Scientist: The target is a TusA family sulfurtransferase from Candidatus Acidulodesulfobacterales: MAEEKDLENEKPDEILDVVGEVCPNTELMAEKKLSKMKVGQVLEVYTDHEAAIENSFPSMLNKLKYPYYVIKTGPRKYTLKIRKTS

The starting antibody Fv, numbered sequentially along each chain, is: VH: QVQLQESGPELVKPGASVKISCKASGYTFTKHYMSWVKQSNGKSLEWIGIIKPSDGKTNYNQKFKGKATLTVDQASSTAYMQLNSLTSEDSAVYYCVRAILGLQVMGYWGQGTTLTVSS VL: DIVLTQSPSSIYASLGERVTLTCKASQDIKLHLNWFQQKPGKSPKTLIYRARMLMDGVPSRFSGGGSGQDYSLTISSLEFEDIGIYYCLQDRDDPYTFGGGTRLEIK

Co-folded model of the target and the binder:
């Protein structure tokens, strides 16, 4: 399992832009993308929805046991890095 | 606030080597990749390679293997590029470019170092 | 190597006009497309990364679009300060490669 700091600097295999989406679409679109990816791959997600970062993504990813890292680059500007581990 | 200060212009003879420096400030040097880019004739841009400052690991454009060597000095927050066996084709402006955190994306450019190789 | 073809090579446009630049990749680069602006005598400045994400401090009149092989940069209302050369770069596959640039001038 890759550590969260390694995930931060790892080039993504797939990119998903969900800026402008709200829950549940944010995490549902990410879950659908992850289901089509290979184990070990990294998904990079862009969102402006704070509730998704605070609640929906952690809830889904903790249940899946996928490590993730969040970068806040400004007001309502979030980048989420996710490793598919199963 | 991110600043990349490159070394000054170089005028060198064919066959020589040169080492260009890029002093970084305004961020944690080891958290961001550093790329180097060649700009010829004020137009043509070519990626030379990238270095991870935390461990010195590099990845080079195959075209520049043997020509360029990338290194870092973490203590001084400085990246270096050495160019060997210089010819007139190496005359260009060279930029160091800091990556955006976690993306390996060229985000912040140095001011450029002009290299002139003249006999 | 992935070839990026920028068009048009030059644009002459009026202040306030909507301007669109294109960048076509020789293969799918999966949103790994970046845009840079270079004003005369200056180093490049990154405007857009990951096809659509604006760098901090870049005016909102700039936007990026496209996917797959076809990407665009749009300036919604041209300003005098936007004069310069615009380059695209792919960082999907090694070696990273640049387009040839589009020169933007005010009529």

Colleague: All structures and effects on binding here are computed, not measured.

Scientist: What happens with VH L103I and VL H32L?

Colleague: VH L103 starts out grazing target E44 and Y46, while VL H32 rests against target I15. The pair is predicted to be advantageous and becomes the working design. VH I103 packs against target N9 and hydrogen bonds to it through the backbone, and VL L32 meets target P12. These contacts may outweigh a lost salt bridge between VL K30 and target E14, though neither substitution can be credited alone.

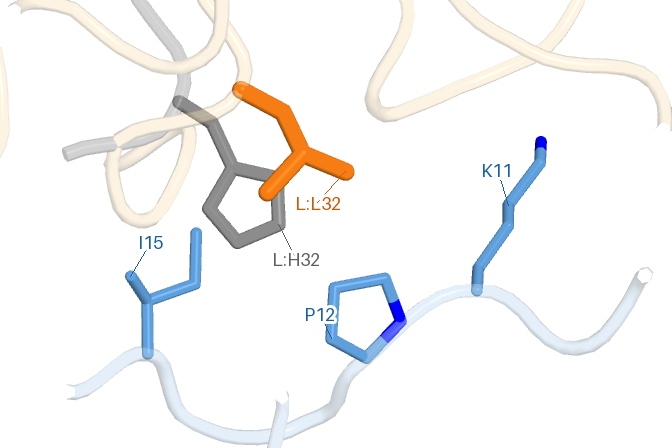
VL H32L near target K11, P12 and I15, with the old side chain gray, the new one orange and target residues blue. Here and below, any dashes link polar atoms that lie close in one sampled model; only those that persist from model to model count as bonds in the text.

Scientist: What about VH L101N with VL K30F?

Colleague: VH L101 packs against target I71 and T79, and VL K30 brushes target D13 and I15. This candidate is predicted to be severely damaging, with no reliable binding pose. Losing a positive charge near the target's acidic D13 and E14 could matter, but the two effects cannot be separated.

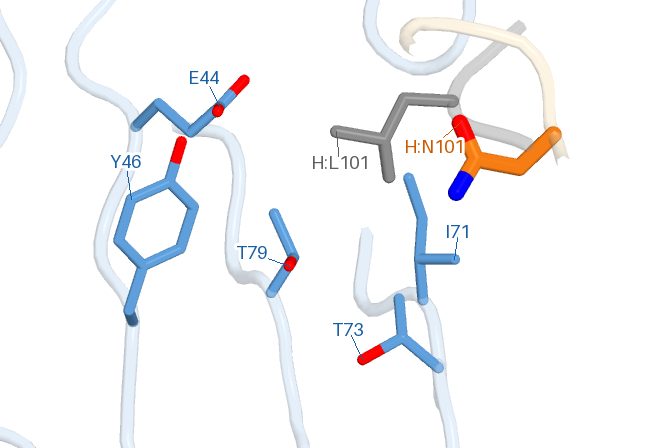
VH L101N near target E44, Y46, I71, T73 and T79.

Scientist: And VL R52E with VL M53F?

Colleague: In CDR-L2, VL R52 lies against target D17 and VL M53 against target Y46. The prediction is strongly damaging, and no dependable pose emerges. Glutamate may repel target D17, while a rigid phenyl ring may fit less easily than flexible methionine.

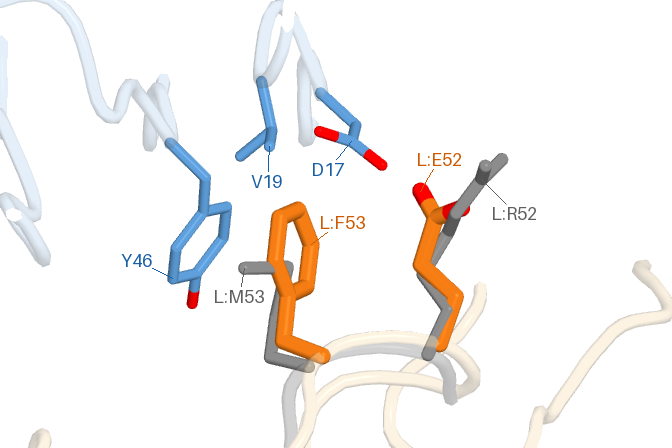
VL M53F and VL R52E laid onto the working design's pose, with target D17, V19 and Y46.

Scientist: Suppose VH L101N comes with VL D56N.

Colleague: The leucine sits on target I71 and T79, and VL D56 only skims target P75 and K77. This pair is predicted to be tolerated, with essentially no change, so the working design stays. VH N101 makes little contact and VH I103 loses target N9, but VL N56 hydrogen bonds to target K77 and the backbone of target T73. Gains and losses may cancel. Asparagine can thus be accommodated at VH 101, which casts suspicion on VL K30F earlier.

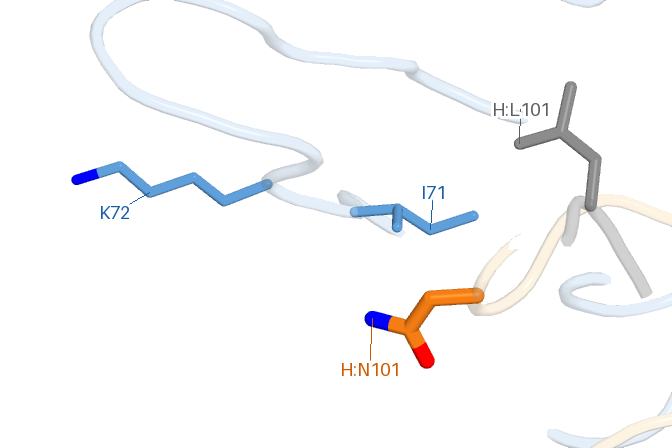
VH L101N near target I71 and K72, with the old binder laid onto the new pose.

Scientist: How do VL K30E and VL M53F fare together?

Colleague: VL K30 lightly touches target D13 and I15, and VL M53 leans on target Y46. They are predicted to be very damaging, leaving the pose unresolved. The glutamate would approach an acidic stretch of the target, and the recurring phenylalanine is also suspect.

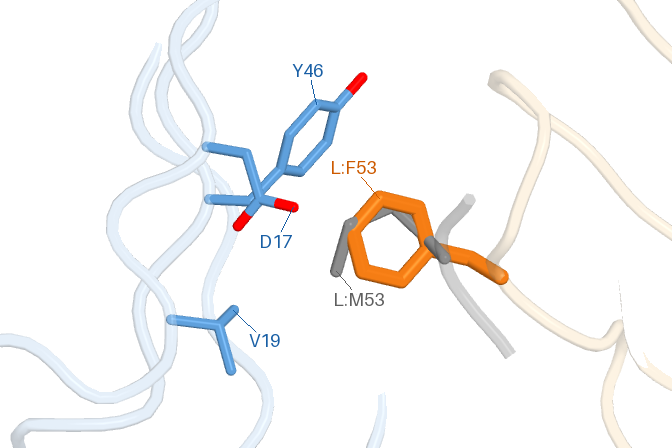
VL M53F near target D17, V19 and Y46.

Scientist: What of VH Y33F, VH L101Y, VL Y49Q and VL R92G?

Colleague: VH Y33 grazes target N9, and VH L101 covers target I71 and T79. Framework residue VL Y49 packs against target Y46 and hydrogen bonds to target T73, while the VL R92 backbone bonds to target K11. The set is predicted to be heavily damaging, without a credible pose. Removing the framework ring or crowding VH 101 with tyrosine could be responsible.

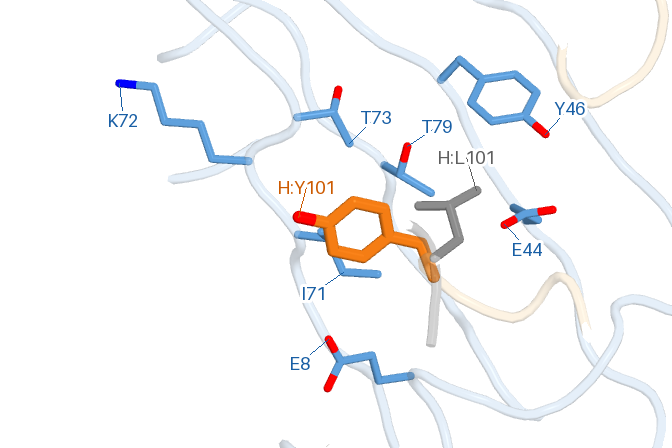
VH L101Y near target E8, E44, Y46, I71, K72, T73 and T79.

Scientist: And VH L101H with VL K30L?

Colleague: VH L101 contacts target I71 and T79, while VL K30 just reaches target D13 and I15. This candidate is predicted to be severely damaging and cannot be placed reliably. Every candidate replacing VL K30 has fared badly, suggesting that its charge helps, although it never changes alone.

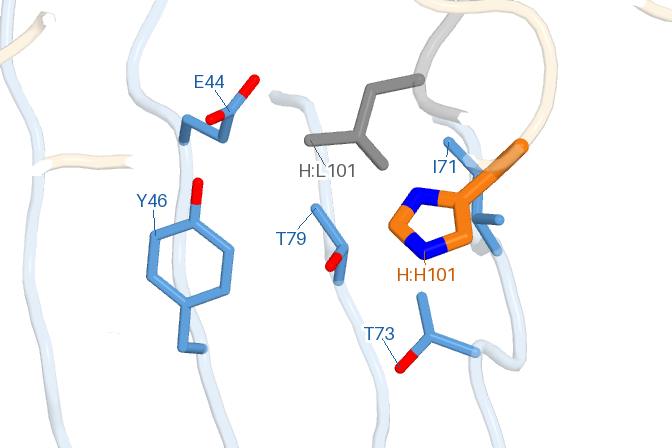
VH L101H near target E44, Y46, I71, T73 and T79.

Scientist: What do VH Q104W and VL R92G do?

Colleague: VH Q104, in CDR-H3, hydrogen bonds to the backbone of target E10 and packs against target K11, which the VL R92 backbone also bonds to. The pair is predicted to be advantageous, and both substitutions join the working design. VH W104 spreads across target N9, E10 and K11 and bonds to the backbone of target N9. VL G92 keeps its backbone bond, which needs no side chain, and VL D93 gains a salt bridge to target K11. The broad indole plausibly covers this loop better, though the glycine may contribute too.

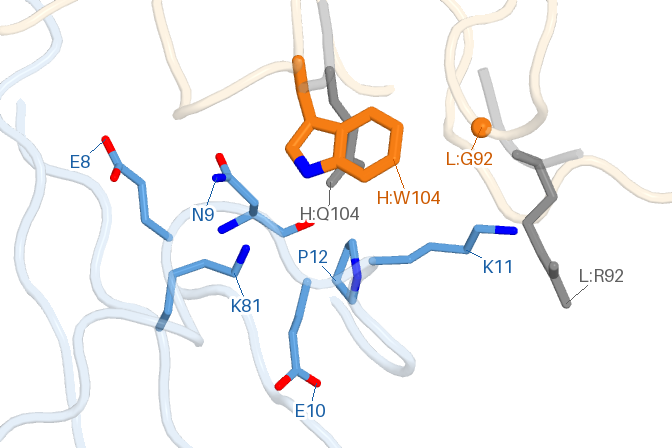
VH Q104W and VL R92G near target E8 through P12 and K81.

Scientist: How about VH L101Y, VH I103K, VH Y108T and VL L31P?

Colleague: VH L101 now packs against target I71, T73 and T79. VH I103 holds target N9, VH Y108 brushes target T73, and VL L31 rests on target I15. The combination is predicted to be highly damaging, with no trustworthy pose. Proline might distort CDR-L1, and tyrosine may again be too large at VH 101.

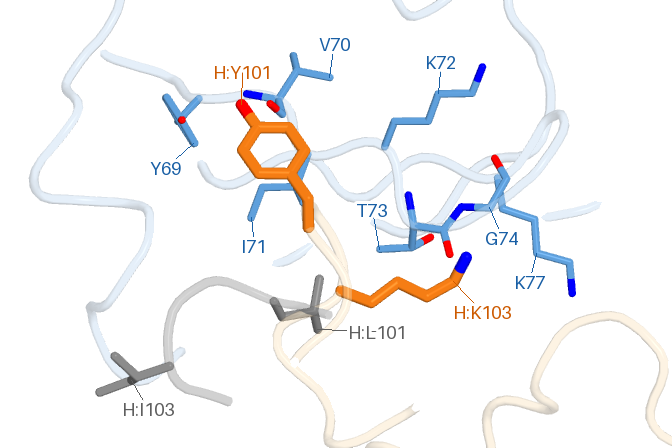
VH L101Y and VH I103K laid onto the working design's pose, with target Y69 through G74 and K77.

Scientist: And VL L31D with VL L32F?

Colleague: VL L31 packs against target I15, and VL L32 against target K11 and P12. The prediction is strongly damaging, and the pose is uncertain. Aspartate would put a charge against nonpolar target I15, close to acidic residues, which is a plausible cause.

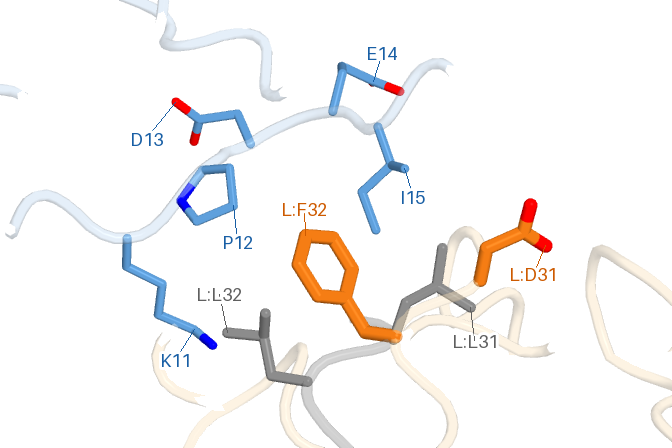
VL L32F and VL L31D near target K11 through I15.

Scientist: What comes of VH Y33N, VH G102I, VL R50H and VL M53L?

Colleague: VH Y33 packs against and hydrogen bonds to target N9, and VH G102 skims target E8, N9 and I71. VL R50 forms a salt bridge with target E44 and touches target Y46, while VL M53 contacts target D17 and Y46. Together they are predicted to be severely damaging, giving no settled pose. Histidine probably cannot replace arginine's reach and charge, and isoleucine may not fit where glycine sits.

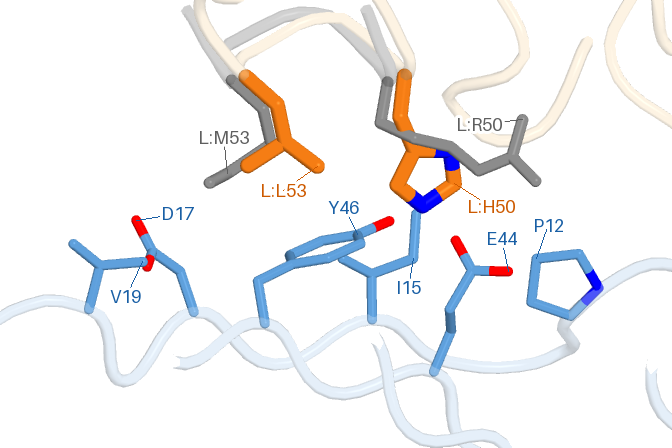
VL R50H and VL M53L laid onto the working design's pose, with target P12, I15, D17, V19, E44 and Y46.

Scientist: What about VH L101E and VH I103N?

Colleague: VH L101 lies over target I71, T73 and T79, and VH I103 has packing and a backbone bond with target N9. This candidate is predicted to be very damaging, with no reliable placement. It strips nonpolar surface from CDR-H3 and adds negative charge near target E44, either of which could hurt.

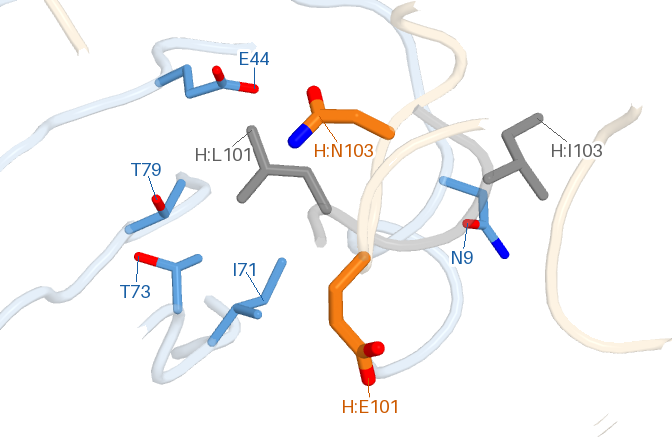
VH L101E and VH I103N near target N9, E44, I71, T73 and T79.

Scientist: And VH L101V with VL D56S?

Colleague: The leucine has those same contacts, and VL D56 grazes target P75 and K77. Though chemically modest, the pair is predicted to be heavily damaging and yields no dependable pose. Valine's branching near the backbone might disturb the loop, but the contacts do not explain so large an effect.

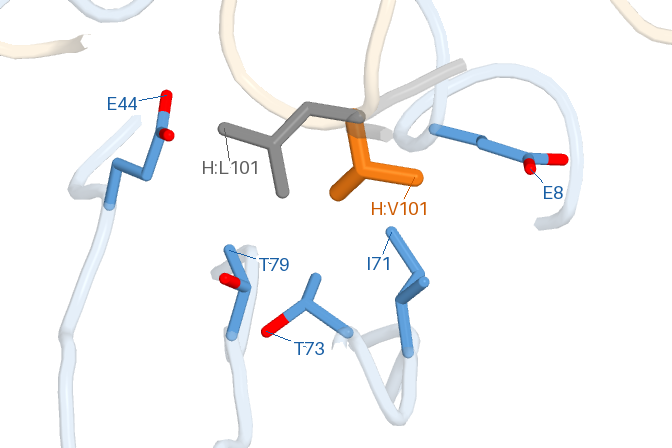
VH L101V near target E8, E44, I71, T73 and T79.

Scientist: How do VH H32T, VH Y33P, VH L101H and VL L32F fare?

Colleague: VH H32 has no stable contact, and VH Y33 bonds to and packs against target N9. VH L101 covers target I71, T73 and T79, and VL L32 touches target K11 and P12. The set is predicted to be strongly advantageous and becomes the working design.

The pose shifts. VH H101 packs against and hydrogen bonds to target E8, and VL F32 spans target P12, D13 and I15. VH T32 only brushes target N9, and VH P33 has no lasting contact. VH K31 gains a salt bridge to target E8, and the VH G102 backbone bonds to target K81. VH I103 moves from target N9 to T79, while VH W104 loses its hydrogen bond to target N9.

VH L101H and VL L32F both appear in earlier damaging candidates, so their value seems to depend on the accompanying substitutions. The CDR-H1 changes may permit the new pose, but no single contribution is isolated.

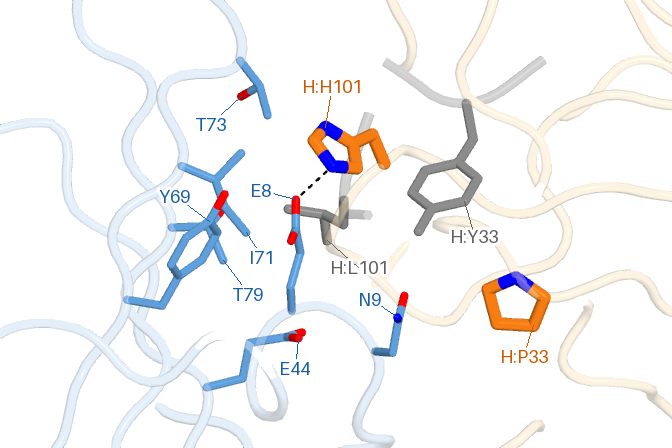
VH L101H and VH Y33P near target E8, N9, E44, Y69, I71, T73 and T79.

Scientist: What happens with VL M53I and VL D93E?

Colleague: VL M53 packs against target Y46 and K77, and VL D93 now only grazes target K11. They are predicted to be tolerated, making no real difference, and are not kept. VL I53 still meets target Y46, and VL E93 still grazes target K11, so similar chemistry probably does much the same job.

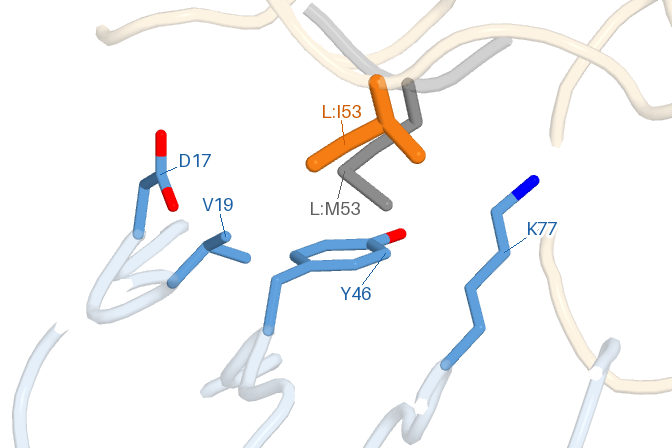
VL M53I near target D17, V19, Y46 and K77.

Scientist: And VL D56H with VL Y96W?

Colleague: VL D56 skims target T73 and K77, while VL Y96 lies against target K11. This candidate is predicted to be tolerated but neutral, leaving the working design unchanged. VL H56 makes no steady contact, and VL W96 preserves the packing, suggesting that either ring can lie along the target lysine.

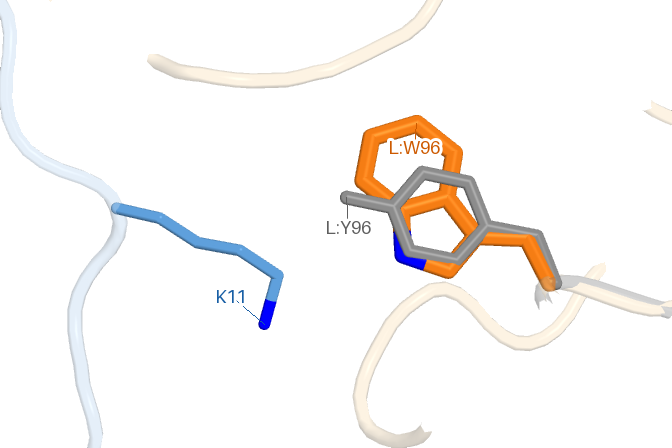
VL Y96W near target K11.

Scientist: What of VH T30G, VH I103F, VL D91S and VL D93E?

Colleague: VH T30 brushes target N9, and VH I103 rests on target T79. The VL D91 backbone bonds to target K11, which VL D93 just reaches. The set is predicted to be severely damaging. VH F103 contacts target E44, Y46, T73 and T79, and VL S91 keeps the backbone bond, while VH G30 and VL E93 lack steady contacts. However, VL Y49 leaves target Y46, VL L54 loses its backbone bond to target K77, and VH W104 leaves target E10. The larger ring may gain its contacts by displacing its neighbors.

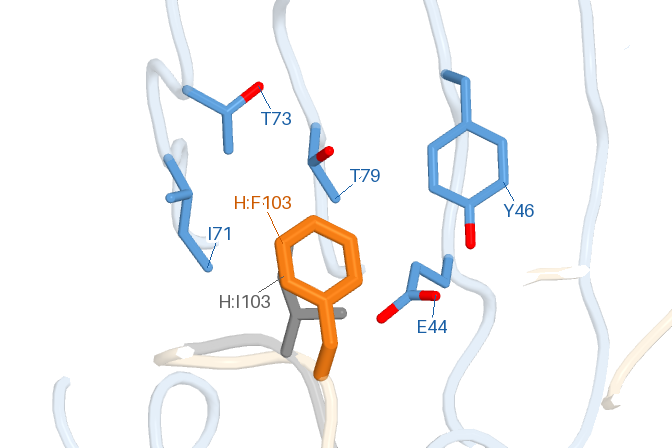
VH I103F near target E44, Y46, I71, T73 and T79.

Scientist: How about VH S54G with VL F32L?

Colleague: VH S54 lightly touches target N9, and VL F32 covers target P12, D13 and I15. The prediction is strongly damaging. VH G54 has no stable contact, and VL L32 retains only target I15. The backbone bonds from VL D91 and VL G92 to target K11 disappear, as does the salt bridge from VH K31 to target E8. The ring probably helps support this pose, though the glycine may share the blame.

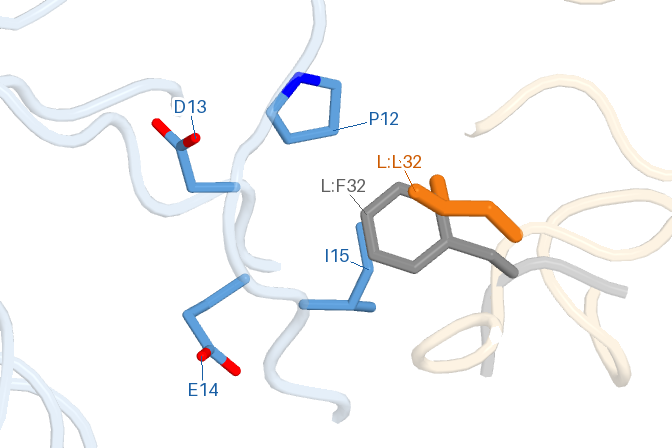
VL F32L near target P12, D13, E14 and I15.

Scientist: Which design comes out best overall?

Colleague: The working design, carrying VH H32T, VH Y33P, VH L101H, VH L103I, VH Q104W, VL H32F and VL R92G. It is predicted to bind far better than the start, with a confidently modelled interface: VH: QVQLQESGPELVKPGASVKISCKASGYTFTKTPMSWVKQSNGKSLEWIGIIKPSDGKTNYNQKFKGKATLTVDQASSTAYMQLNSLTSEDSAVYYCVRAIHGIWVMGYWGQGTTLTVSS VL: DIVLTQSPSSIYASLGERVTLTCKASQDIKLFLNWFQQKPGKSPKTLIYRARMLMDGVPSRFSGGGSGQDYSLTISSLEFEDIGIYYCLQDGDDPYTFGGGTRLEIK

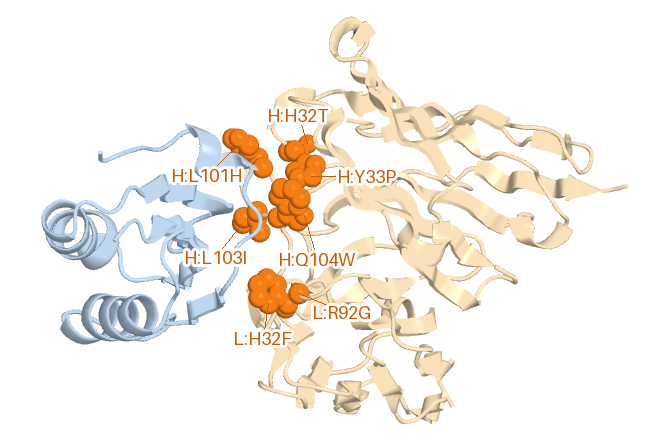
The whole final complex, with the target pale blue, the binder pale orange and side chains that differ from the start as orange spheres.

Scientist: So what does this target want from a binder?

Colleague: The predictions favor positive charges facing its acidic residues: VH K31 at target E8, VL K30 at target E14, VL R50 at target E44 and VL R52 at target D17. They also favor rings along the target's stretch from E8 to I15, with VH H101 bonding to target E8, VH W104 over target N9 to K11, an aromatic at VL 96 beside target K11, and VL F32 across target P12, D13 and I15.

Medium-sized nonpolar side chains suit VL 31 against target I15, VH 103 against target T79, and VL 53 against target Y46, alongside VL Y49. Backbone bonds complete the interface, from VH G102 to target K81, VL L54 to target K77, and VL D91 and VL G92 to target K11.

Because the substitutions come in groups, the warnings are tentative. The predictions disfavor acidic residues at VL 30, 31 and 52, phenylalanine at VL 53 or VH 103, tyrosine at VH 101, and giving up the basic side chains that face the target's acidic surface.